The surface this nanobody covers on dephospho-CoA kinase is mostly helical, with a few loop residues alongside. It mixes acidic and amide side chains with nonpolar ones, among them tryptophan, leucine and methionine. Every structure and binding outcome described here comes from prediction, and none has been measured.

Target sequence: MTQMHPHSSIQENDMTTQDMTQEARHAAALEKYLAESPQLKEEIKNLSVDDQRDQIQWAFEDEAESQGYQPWELTLKYTSTPEEFEAARLALHKEAAEVLGVDWDDYCEMNDLVV

Starting nanobody: EVQLVESGGGVVQPGGSLRLSCAASGFNINNWHYYWYRQAAGIERELIASINSDDNTTYVDSVKGRFTISRDNSENTMYLQMNSLRAEDTGLYYCATVDPHGGSAFVVWGQGTLVTVSS

Predicted starting complex, target first:
């Protein structure tokens, strides 16, 4: 269970589904979140870079909770078009169910997914 | 890098109790979903319990009423309280979470903690 996983979404082009690192995707999501959060930006502007990052991260996690998402789902939302988000989210949940070895109906119940 | 570390395993008599911990490090995943698995010798790993971001829990029938999963988001730690232990509960216990954007693995697994129930 410790093997790297290739994503089955690899197309016939040269790019892989792992071109974007978790760090890069998450950083893009936080940047976009902060740009849409001018009050937060003002509140933290005089903090150190590290403290600003922590405050942004905590606020992002609170936002995910308020929308009923795990943080990775909110990251996906900020880094996907609105048209692509729900399909991409569903595909990742289906892959998770398969890797976890849980049938889809049980996975949906465990994760409160309404499809 | 995301890591999960299990602890709290040991040797216990039938009817005894143990509390397992699963500590997450390297990220802030306060609202992530967590899973406990166990693996007895010669058997495939089986899911036994889950907890979602709303603290809703699920259990397989063989552990319902005896095991309780919980978590402490402030410590990025989840727990499995195991009561009324039986010989068939012997095995290696793993915690897991899903990280679809991870650079190494889609599911993050701990290394496991051994529980031995013997009379």
């Amino acid at each position: 269970m410790t093997q790297m996983h290739p994503h089955s979404s690899i197309q016939e082009n040269d790019m892989t589904t792992q071109d974007m690192t978790q760090e890069a995707r998450h950083a893009a999501a936080l940047e976009k979140y902060l740009a849409e959060s001018p009050q937060l930006k003002e509140e933290i502007k005089n903090l150190s870079v590290d403290d600003q990052r922590d405050q942004i991260q905590w606020a992002f996690e609170d936002e995910a909770e308020s929308q009923g998402y795990q943080p990775w789902e909110l990251t996906l939302k900020y880094t996907s078009t609105p048209e692509e988000f729900e399909a991409a989210r569903l595909a990742l949940h289906k892959e998770a169910a398969e890797v976890l070895g849980v049938d889809w109906d049980d996975y949906c119940e465990m994760n409160d997914l309404v499809v | 890098e995301v890591q999960l570390v299990e602890s709290g395993g040991g040797v216990v008599q039938p009817g005894g109790s143990l509390r397992l911990s699963c500590a997450a490090s390297g990220f802030n995943i306060n609202n992530w979903h967590y899973y406990w698995y166990r693996q007895a010798a010669g058997i495939e790993r089986e899911l036994i319990a889950s907890i979602n971001s709303d603290d809703n829990t699920t259990y397989v029938d063989s552990v319902k009423g005896r095991f309780t999963i919980s978590r402490d988001n402030s410590e990025n730690t989840m727990y499995l309280q195991m009561n009324s232990l039986r010989a068939e509960d012997t095995g290696l216990y793993y915690c897991a979470t899903v990280d679809p954007h991870g650079g190494s693995a889609f599911v993050v697994w701990g290394q496991g903690t051994l529980v031995t129930v013997s009379s």

Residues are numbered sequentially along each chain, not by an antibody scheme, and all substitutions are in the binder. At the start, CDR1 lies against target Q70, P71 and W72, CDR2 meets target M110 and D112, and CDR3 covers target W72 and the stretch from L92 to L100. Each mutant is made from the best design so far and compared with it.

Modelling W32I suggests poorer binding to the target. The CDR1 tryptophan rests on target P71 and W72, whereas isoleucine reaches only P71. The binder shifts, bringing its V98 and P100 into new contacts around these residues, but V98 leaves target A96 and L100, and binder H33 loses a hydrogen bond to target Q70. A broad ring at position 32 probably helps seat the binder, and the starting design is kept.

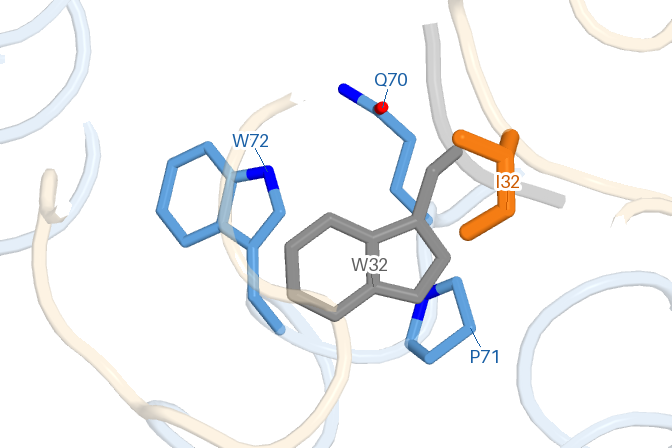
W32I beside target Q70, P71 and W72, with the old side chain in gray, the new one in orange and target residues in blue. Dashes in these pictures mark polar contacts in a single prediction; the discussion ignores those that don't recur across predictions.

It would seem that N28H+H33S+N52K+P100I leaves predicted affinity about where it was. In CDR2, K52 makes a salt bridge to target D112 in place of a hydrogen bond, while binder H28 gains target W58 and binder I100 gains target L92. However, the small S33 gives up the histidine's hydrogen bonds to target Q70 and N111, and binder Y35 also loses its bond to N111. Gains and losses may cancel, and the set is not carried forward.

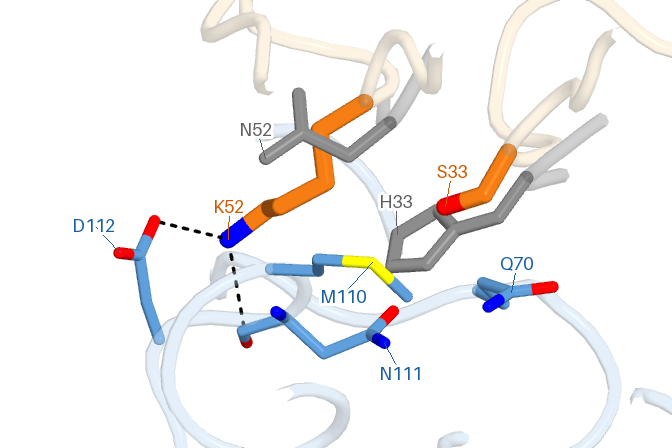
H33S and N52K with target Q70, M110, N111 and D112.

Mutant P100V behaves in the prediction as an improved binder. The CDR3 proline touches target W72, while valine lies against both W72 and L92 and makes a backbone hydrogen bond to target Q22. The backbone of binder A105 also bonds to target E95, although binder H33 loses a bond to target Q70. A branched side chain on a less constrained backbone plausibly fits this nonpolar patch better. P100V becomes the best design so far.

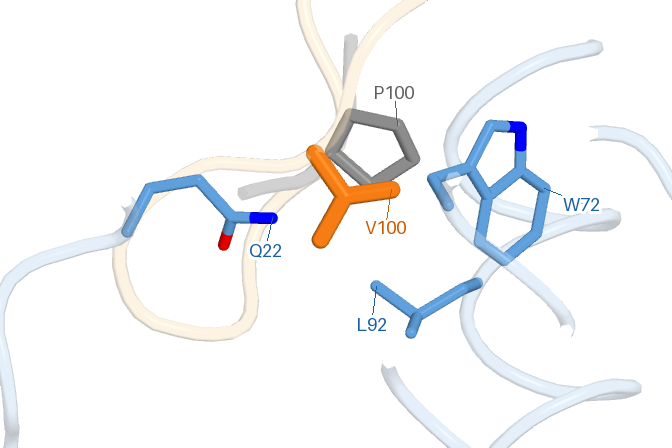
P100V with target Q22, W72 and L92.

The bottom line on N31L is that predicted binding is essentially unaffected. In CDR1, the asparagine bonds to the backbone of target E61 and touches E65. Leucine exchanges that bond for wider contact across target E61, E65 and P71, while binder W32 comes away from target W72. This looks like an even trade, and N31 stays.

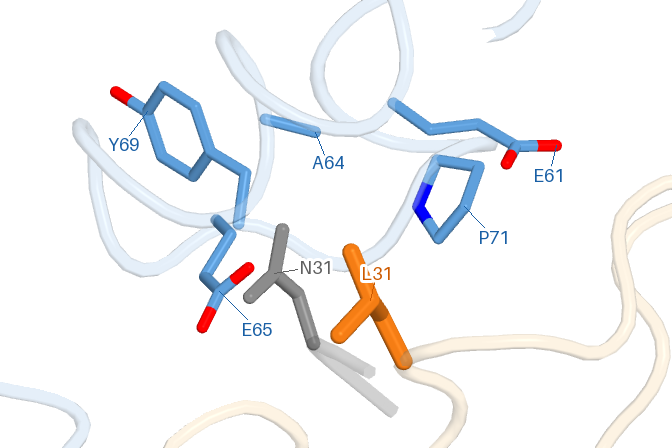
N31L with target E61, A64, E65, Y69 and P71.

For this binder, N28R is predicted to help binding. The CDR1 asparagine only grazes target W58 and E61. Arginine lies along both, bonds to the W58 backbone and forms salt bridges with target E61 and D62. Its length and positive charge appear well suited to an acidic patch that the shorter residue hardly reaches. N28R joins P100V in the best design so far.

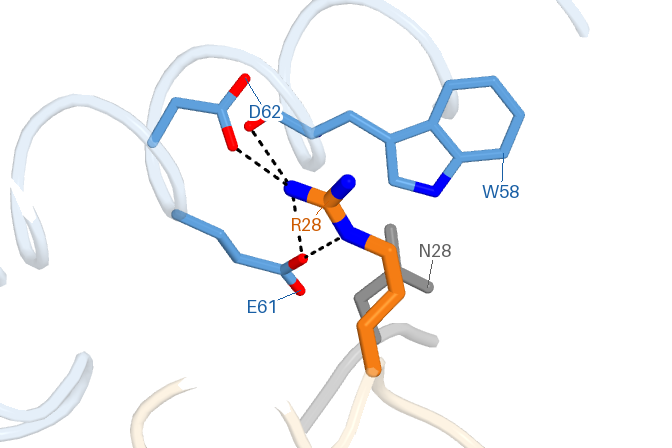
N28R with target W58, E61 and D62.

Modelling Y35L+T58L+V100L+H101I suggests much poorer binding. Binder L35 still touches target L100 but lacks the tyrosine's contact with target M110 and hydrogen bond to N111. Binder position 58 moves from target M110 to D106, and the new CDR3 side chains pick up target A96, H26 and P71. The whole binder shifts, and its R28 loses some of its hold on target W58 and E61. Either the missing tyrosine or a crowded CDR3 could be responsible, and none of the four substitutions is kept.

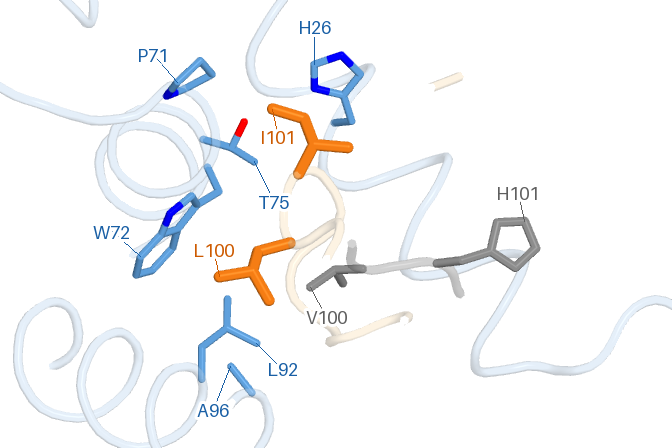
H101I and V100L with target H26, P71, W72, T75, L92 and A96, the old binder superimposed on the new pose.

It would seem that N31L, now alongside R28, leaves computed affinity about level. The asparagine's hydrogen bonds to the backbone of target E61 and Y69 give way to leucine packing against target E61, E65 and P71, and binder N30 gains a bond to E65. Polar and nonpolar contacts again appear interchangeable here, so the best design so far is unchanged.

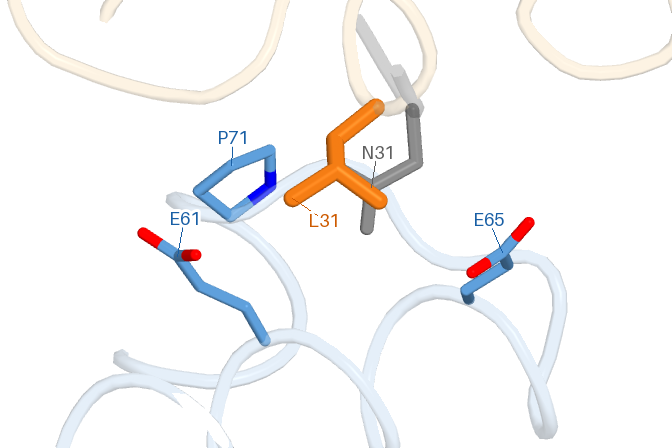
N31L with target E61, E65 and P71, the old binder superimposed on the new pose.

Mutant N31L+W32Y+H33T+S104R is modelled as an improved binder. In CDR3, a serine that scarcely meets the target becomes an arginine with a salt bridge to target E95. Binder Y32 keeps a ring on target P71 and trades W72 for Q70, while binder T33 lets go of Q70 but still bonds to target N111. Binder L31 packs as it did alone. Elsewhere, binder N30 and N52 gain bonds to target E65 and the M110 backbone respectively, binder T58 reaches target E109, and binder V100 loses its bond to target Q22.

The new charge pair is an attractive explanation, but only N31L has been tried separately, and it was neutral. The credit belongs to the set, and all four substitutions enter the best design so far.

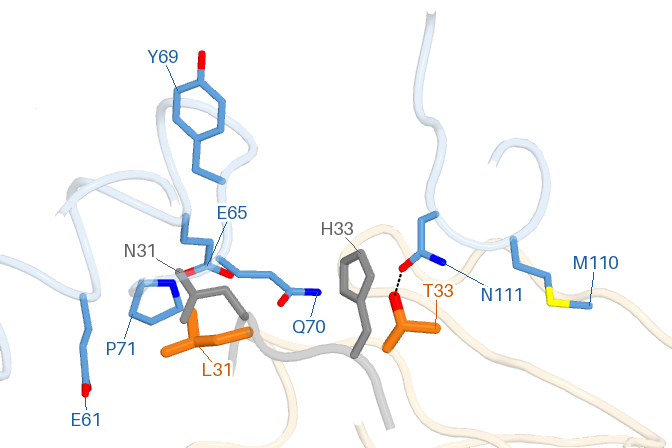
N31L and H33T with target E61, E65, Y69, Q70, P71, M110 and N111.

For T58Y, the bottom line is little change in expected binding. The CDR2 threonine already touches target E109 and M110. Tyrosine keeps both and extends to target D106, adding packing and a hydrogen bond. That bond may do little more than replace bonds to water, and T58 is retained.

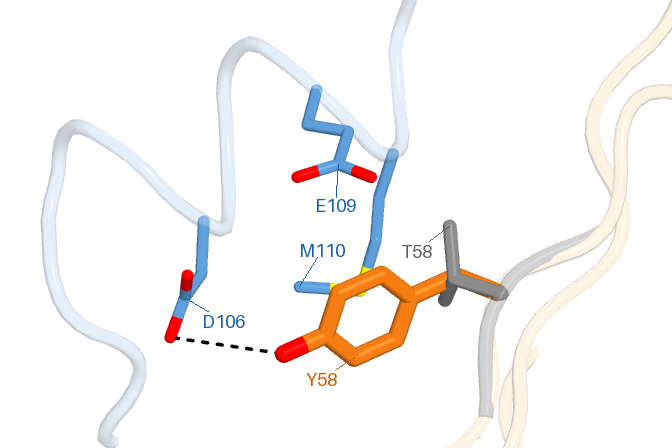
T58Y with target D106, E109 and M110.

In this binder, G103N is predicted to be binding-neutral. Glycine and asparagine both merely brush target L92 and E95 from CDR3, so the added amide finds no firm partner. Binder T58 slips off target E109 at no evident cost. G103 stays.

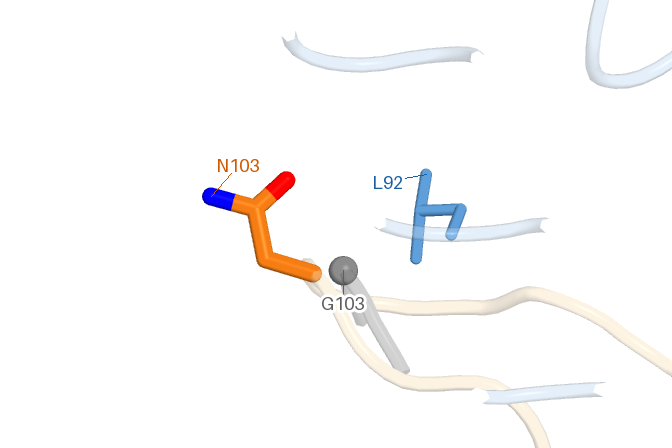
G103N with target L92.

Modelling R28Q+Y35N+T58V+G103T points to far weaker binding. The neutral Q28 loses the salt bridges to target E61 and D62, along with the contacts to W58. Binder N35 hardly reaches target L100 and M110 and makes no bond to N111. Binder V58 stays on target M110, and binder T103 remains marginal. Losing two well-connected side chains together is the likeliest cause, though their shares cannot be separated. The mutant is dropped.

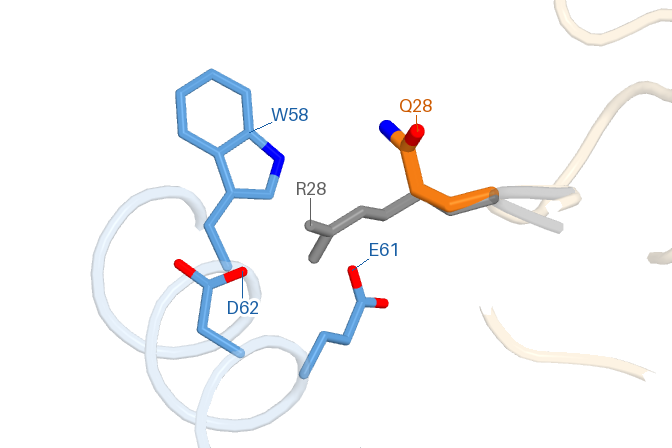
R28Q with target W58, E61 and D62.

It would seem that D55G+T58F+H101V+G102N leaves predicted affinity much as it was. Binder position 55 has no lasting target contact with either residue, and F58 adds target D106. In CDR3, V101 settles against target Q22, while N102 touches target Q18 and T21 and bonds to the backbone of Q18 and Q22. The extra contacts do not explain the flat result, and the set is not adopted.

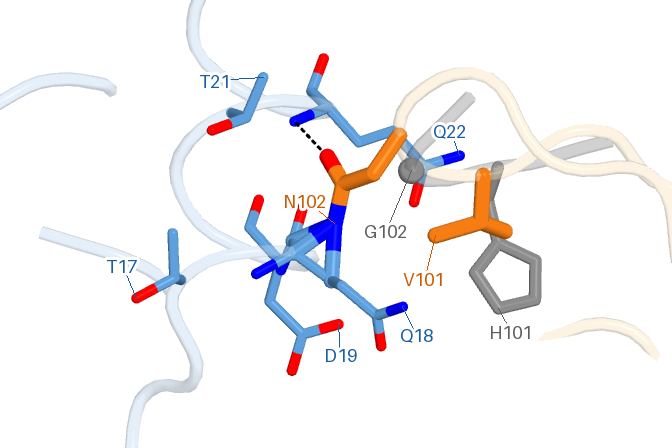
G102N and H101V with target T17, Q18, D19, T21 and Q22.

Mutant R28K+T33R+G103L+V107L behaves in the prediction as a compromised binder. Lysine keeps the salt bridge to target D62 but loses the one to E61 and the contacts with W58. Binder L107 touches target V99 but no longer L100. Binder R33 adds contacts at target Q70 and N111, though binder Y32 leaves Q70, and binder L103 finds target R25. Lysine may be a poor stand-in for arginine's broad, multiply bonding tip, but any of the four could contribute. None is kept.

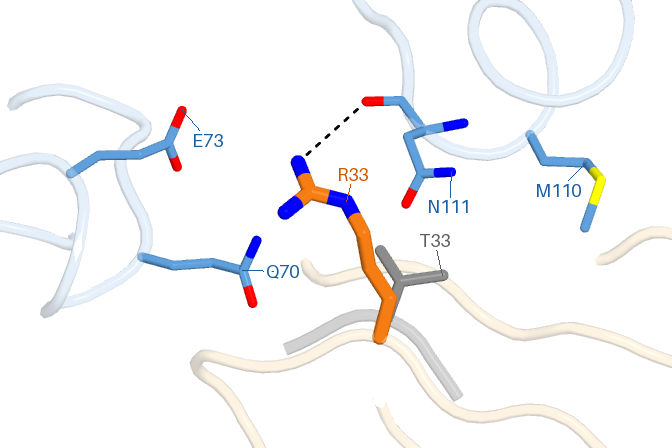
T33R with target Q70, E73, M110 and N111.

The bottom line on S50G is that computed binding is about the same. Removing this CDR2 side chain ends its contact with target M110, and binder T58 loses target E109. Binder Y35, L47 and T58 still surround M110, which may make the serine dispensable. With no gain, S50 remains.

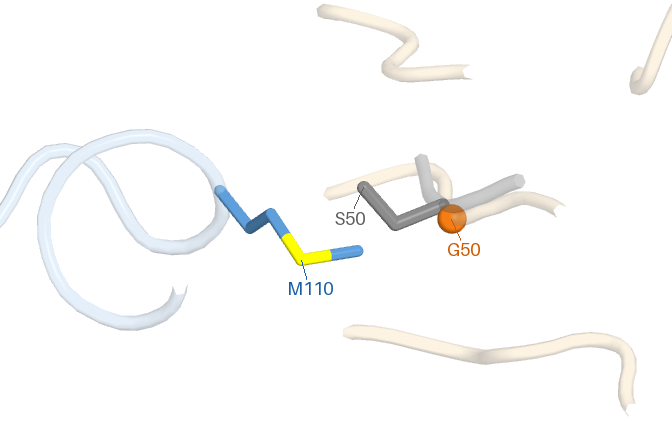
S50G with target M110.

For this binder, V98P is expected to hinder binding. Proline touches target A96 and L100 just as valine does. The only contact lost, binder T58 with target E109, also disappears in neutral mutants, so the contacts do not account for the drop. Proline's rigid ring and missing backbone NH might strain the base of CDR3. V98 is kept.

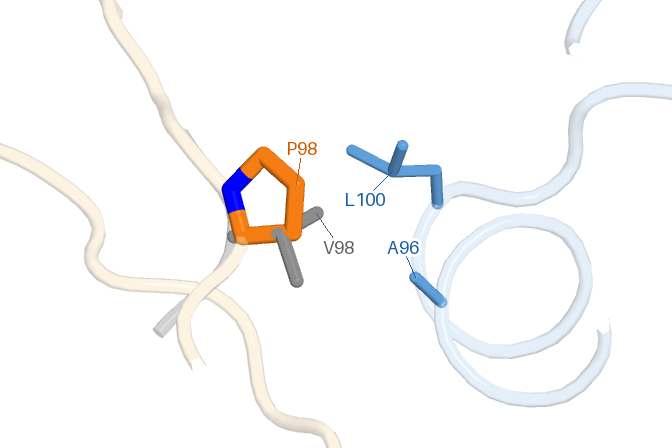
V98P with target A96 and L100.

Modelling R28F+N30L+L31S+Y32V suggests poorer binding. Binder F28 finds broad contact with target H26, Q57, E61 and P71 but cannot form salt bridges. Binder L30 loses the hydrogen bond to target E65, S31 touches only E65, and V32 hardly meets target Q70 and P71. CDR1 seems to give up more in charge pairing and fit than the phenylalanine returns, and the set is discarded.

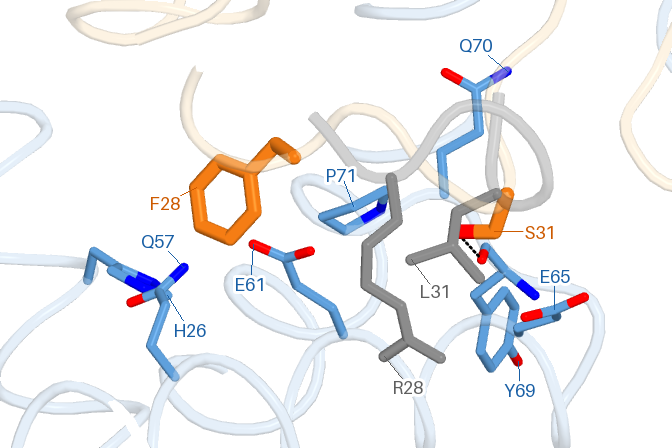
R28F and L31S with target H26, Q57, E61, E65, Y69, Q70 and P71, the old binder superimposed on the new pose.

It would seem that I29L leaves modelled affinity about where it was. Neither side chain at this CDR1 position makes a persistent target contact, and the only loss is again binder T58 with target E109. A conservative swap with no partner on the target would be expected to matter little, and I29 stays.

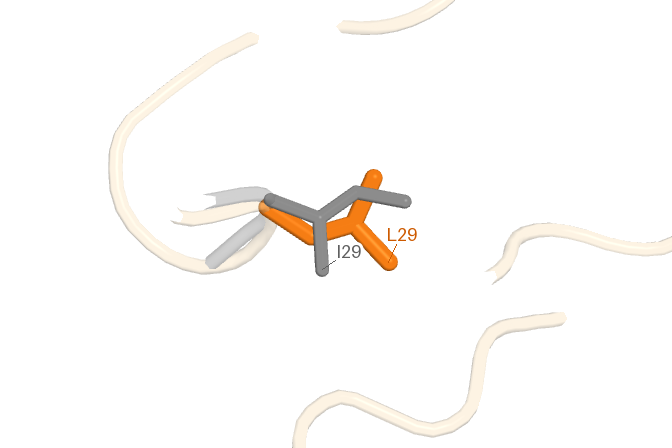
I29L, with no target residue near enough to be drawn.

The best design overall is N28R+N31L+W32Y+H33T+P100V+S104R. It is predicted to bind far better than the starting nanobody, and its interface is modelled with confidence.

Final nanobody: EVQLVESGGGVVQPGGSLRLSCAASGFRINLYTYYWYRQAAGIERELIASINSDDNTTYVDSVKGRFTISRDNSENTMYLQMNSLRAEDTGLYYCATVDVHGGRAFVVWGQGTLVTVSS

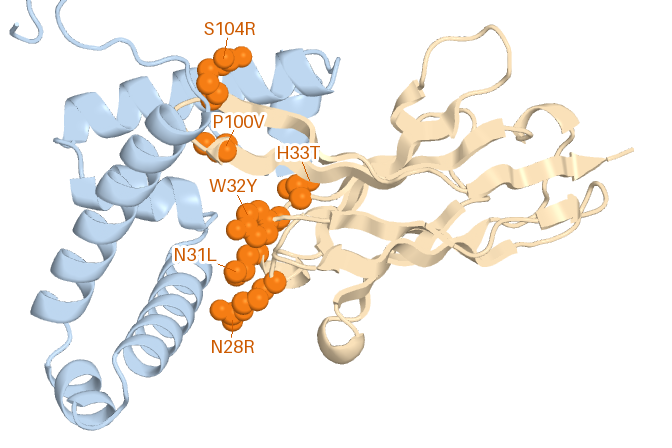
The final complex, with the target in pale blue, the binder in pale orange and side chains that differ from the start as orange spheres.

Against this target, the predictions favor arginines that reach the acidic helices, together with compact nonpolar side chains in CDR3. The clearest cases, each a gain on its own, are binder R28 against target W58, E61 and D62, and binder V100 against target W72 and L92. Binder R104 opposite target E95 fits the same picture, though it is supported only as part of a set. Valines at binder positions 98 and 107 cover target A96, V99 and L100.

The predictions also favor an aromatic ring at binder position 32, over target P71, and a side chain at 33 that can hydrogen-bond to target N111. Binder Y35 spans target L100, M110 and N111 and looks worth preserving, since both of the largest predicted losses replace it, albeit among other changes. Binder Y37, N52 and N56 supply further hydrogen bonds whose individual value is untested. Position 31 accepts asparagine or leucine, and the single substitutions at 29, 50, 58 and 103 make little difference.

The changes to avoid, as far as the predictions go, are proline at binder position 98, a branched aliphatic residue at 32, and combinations that remove R28 or Y35. Extra contacts with target D106 or the stretch from Q18 to Q22 do not reliably raise predicted affinity.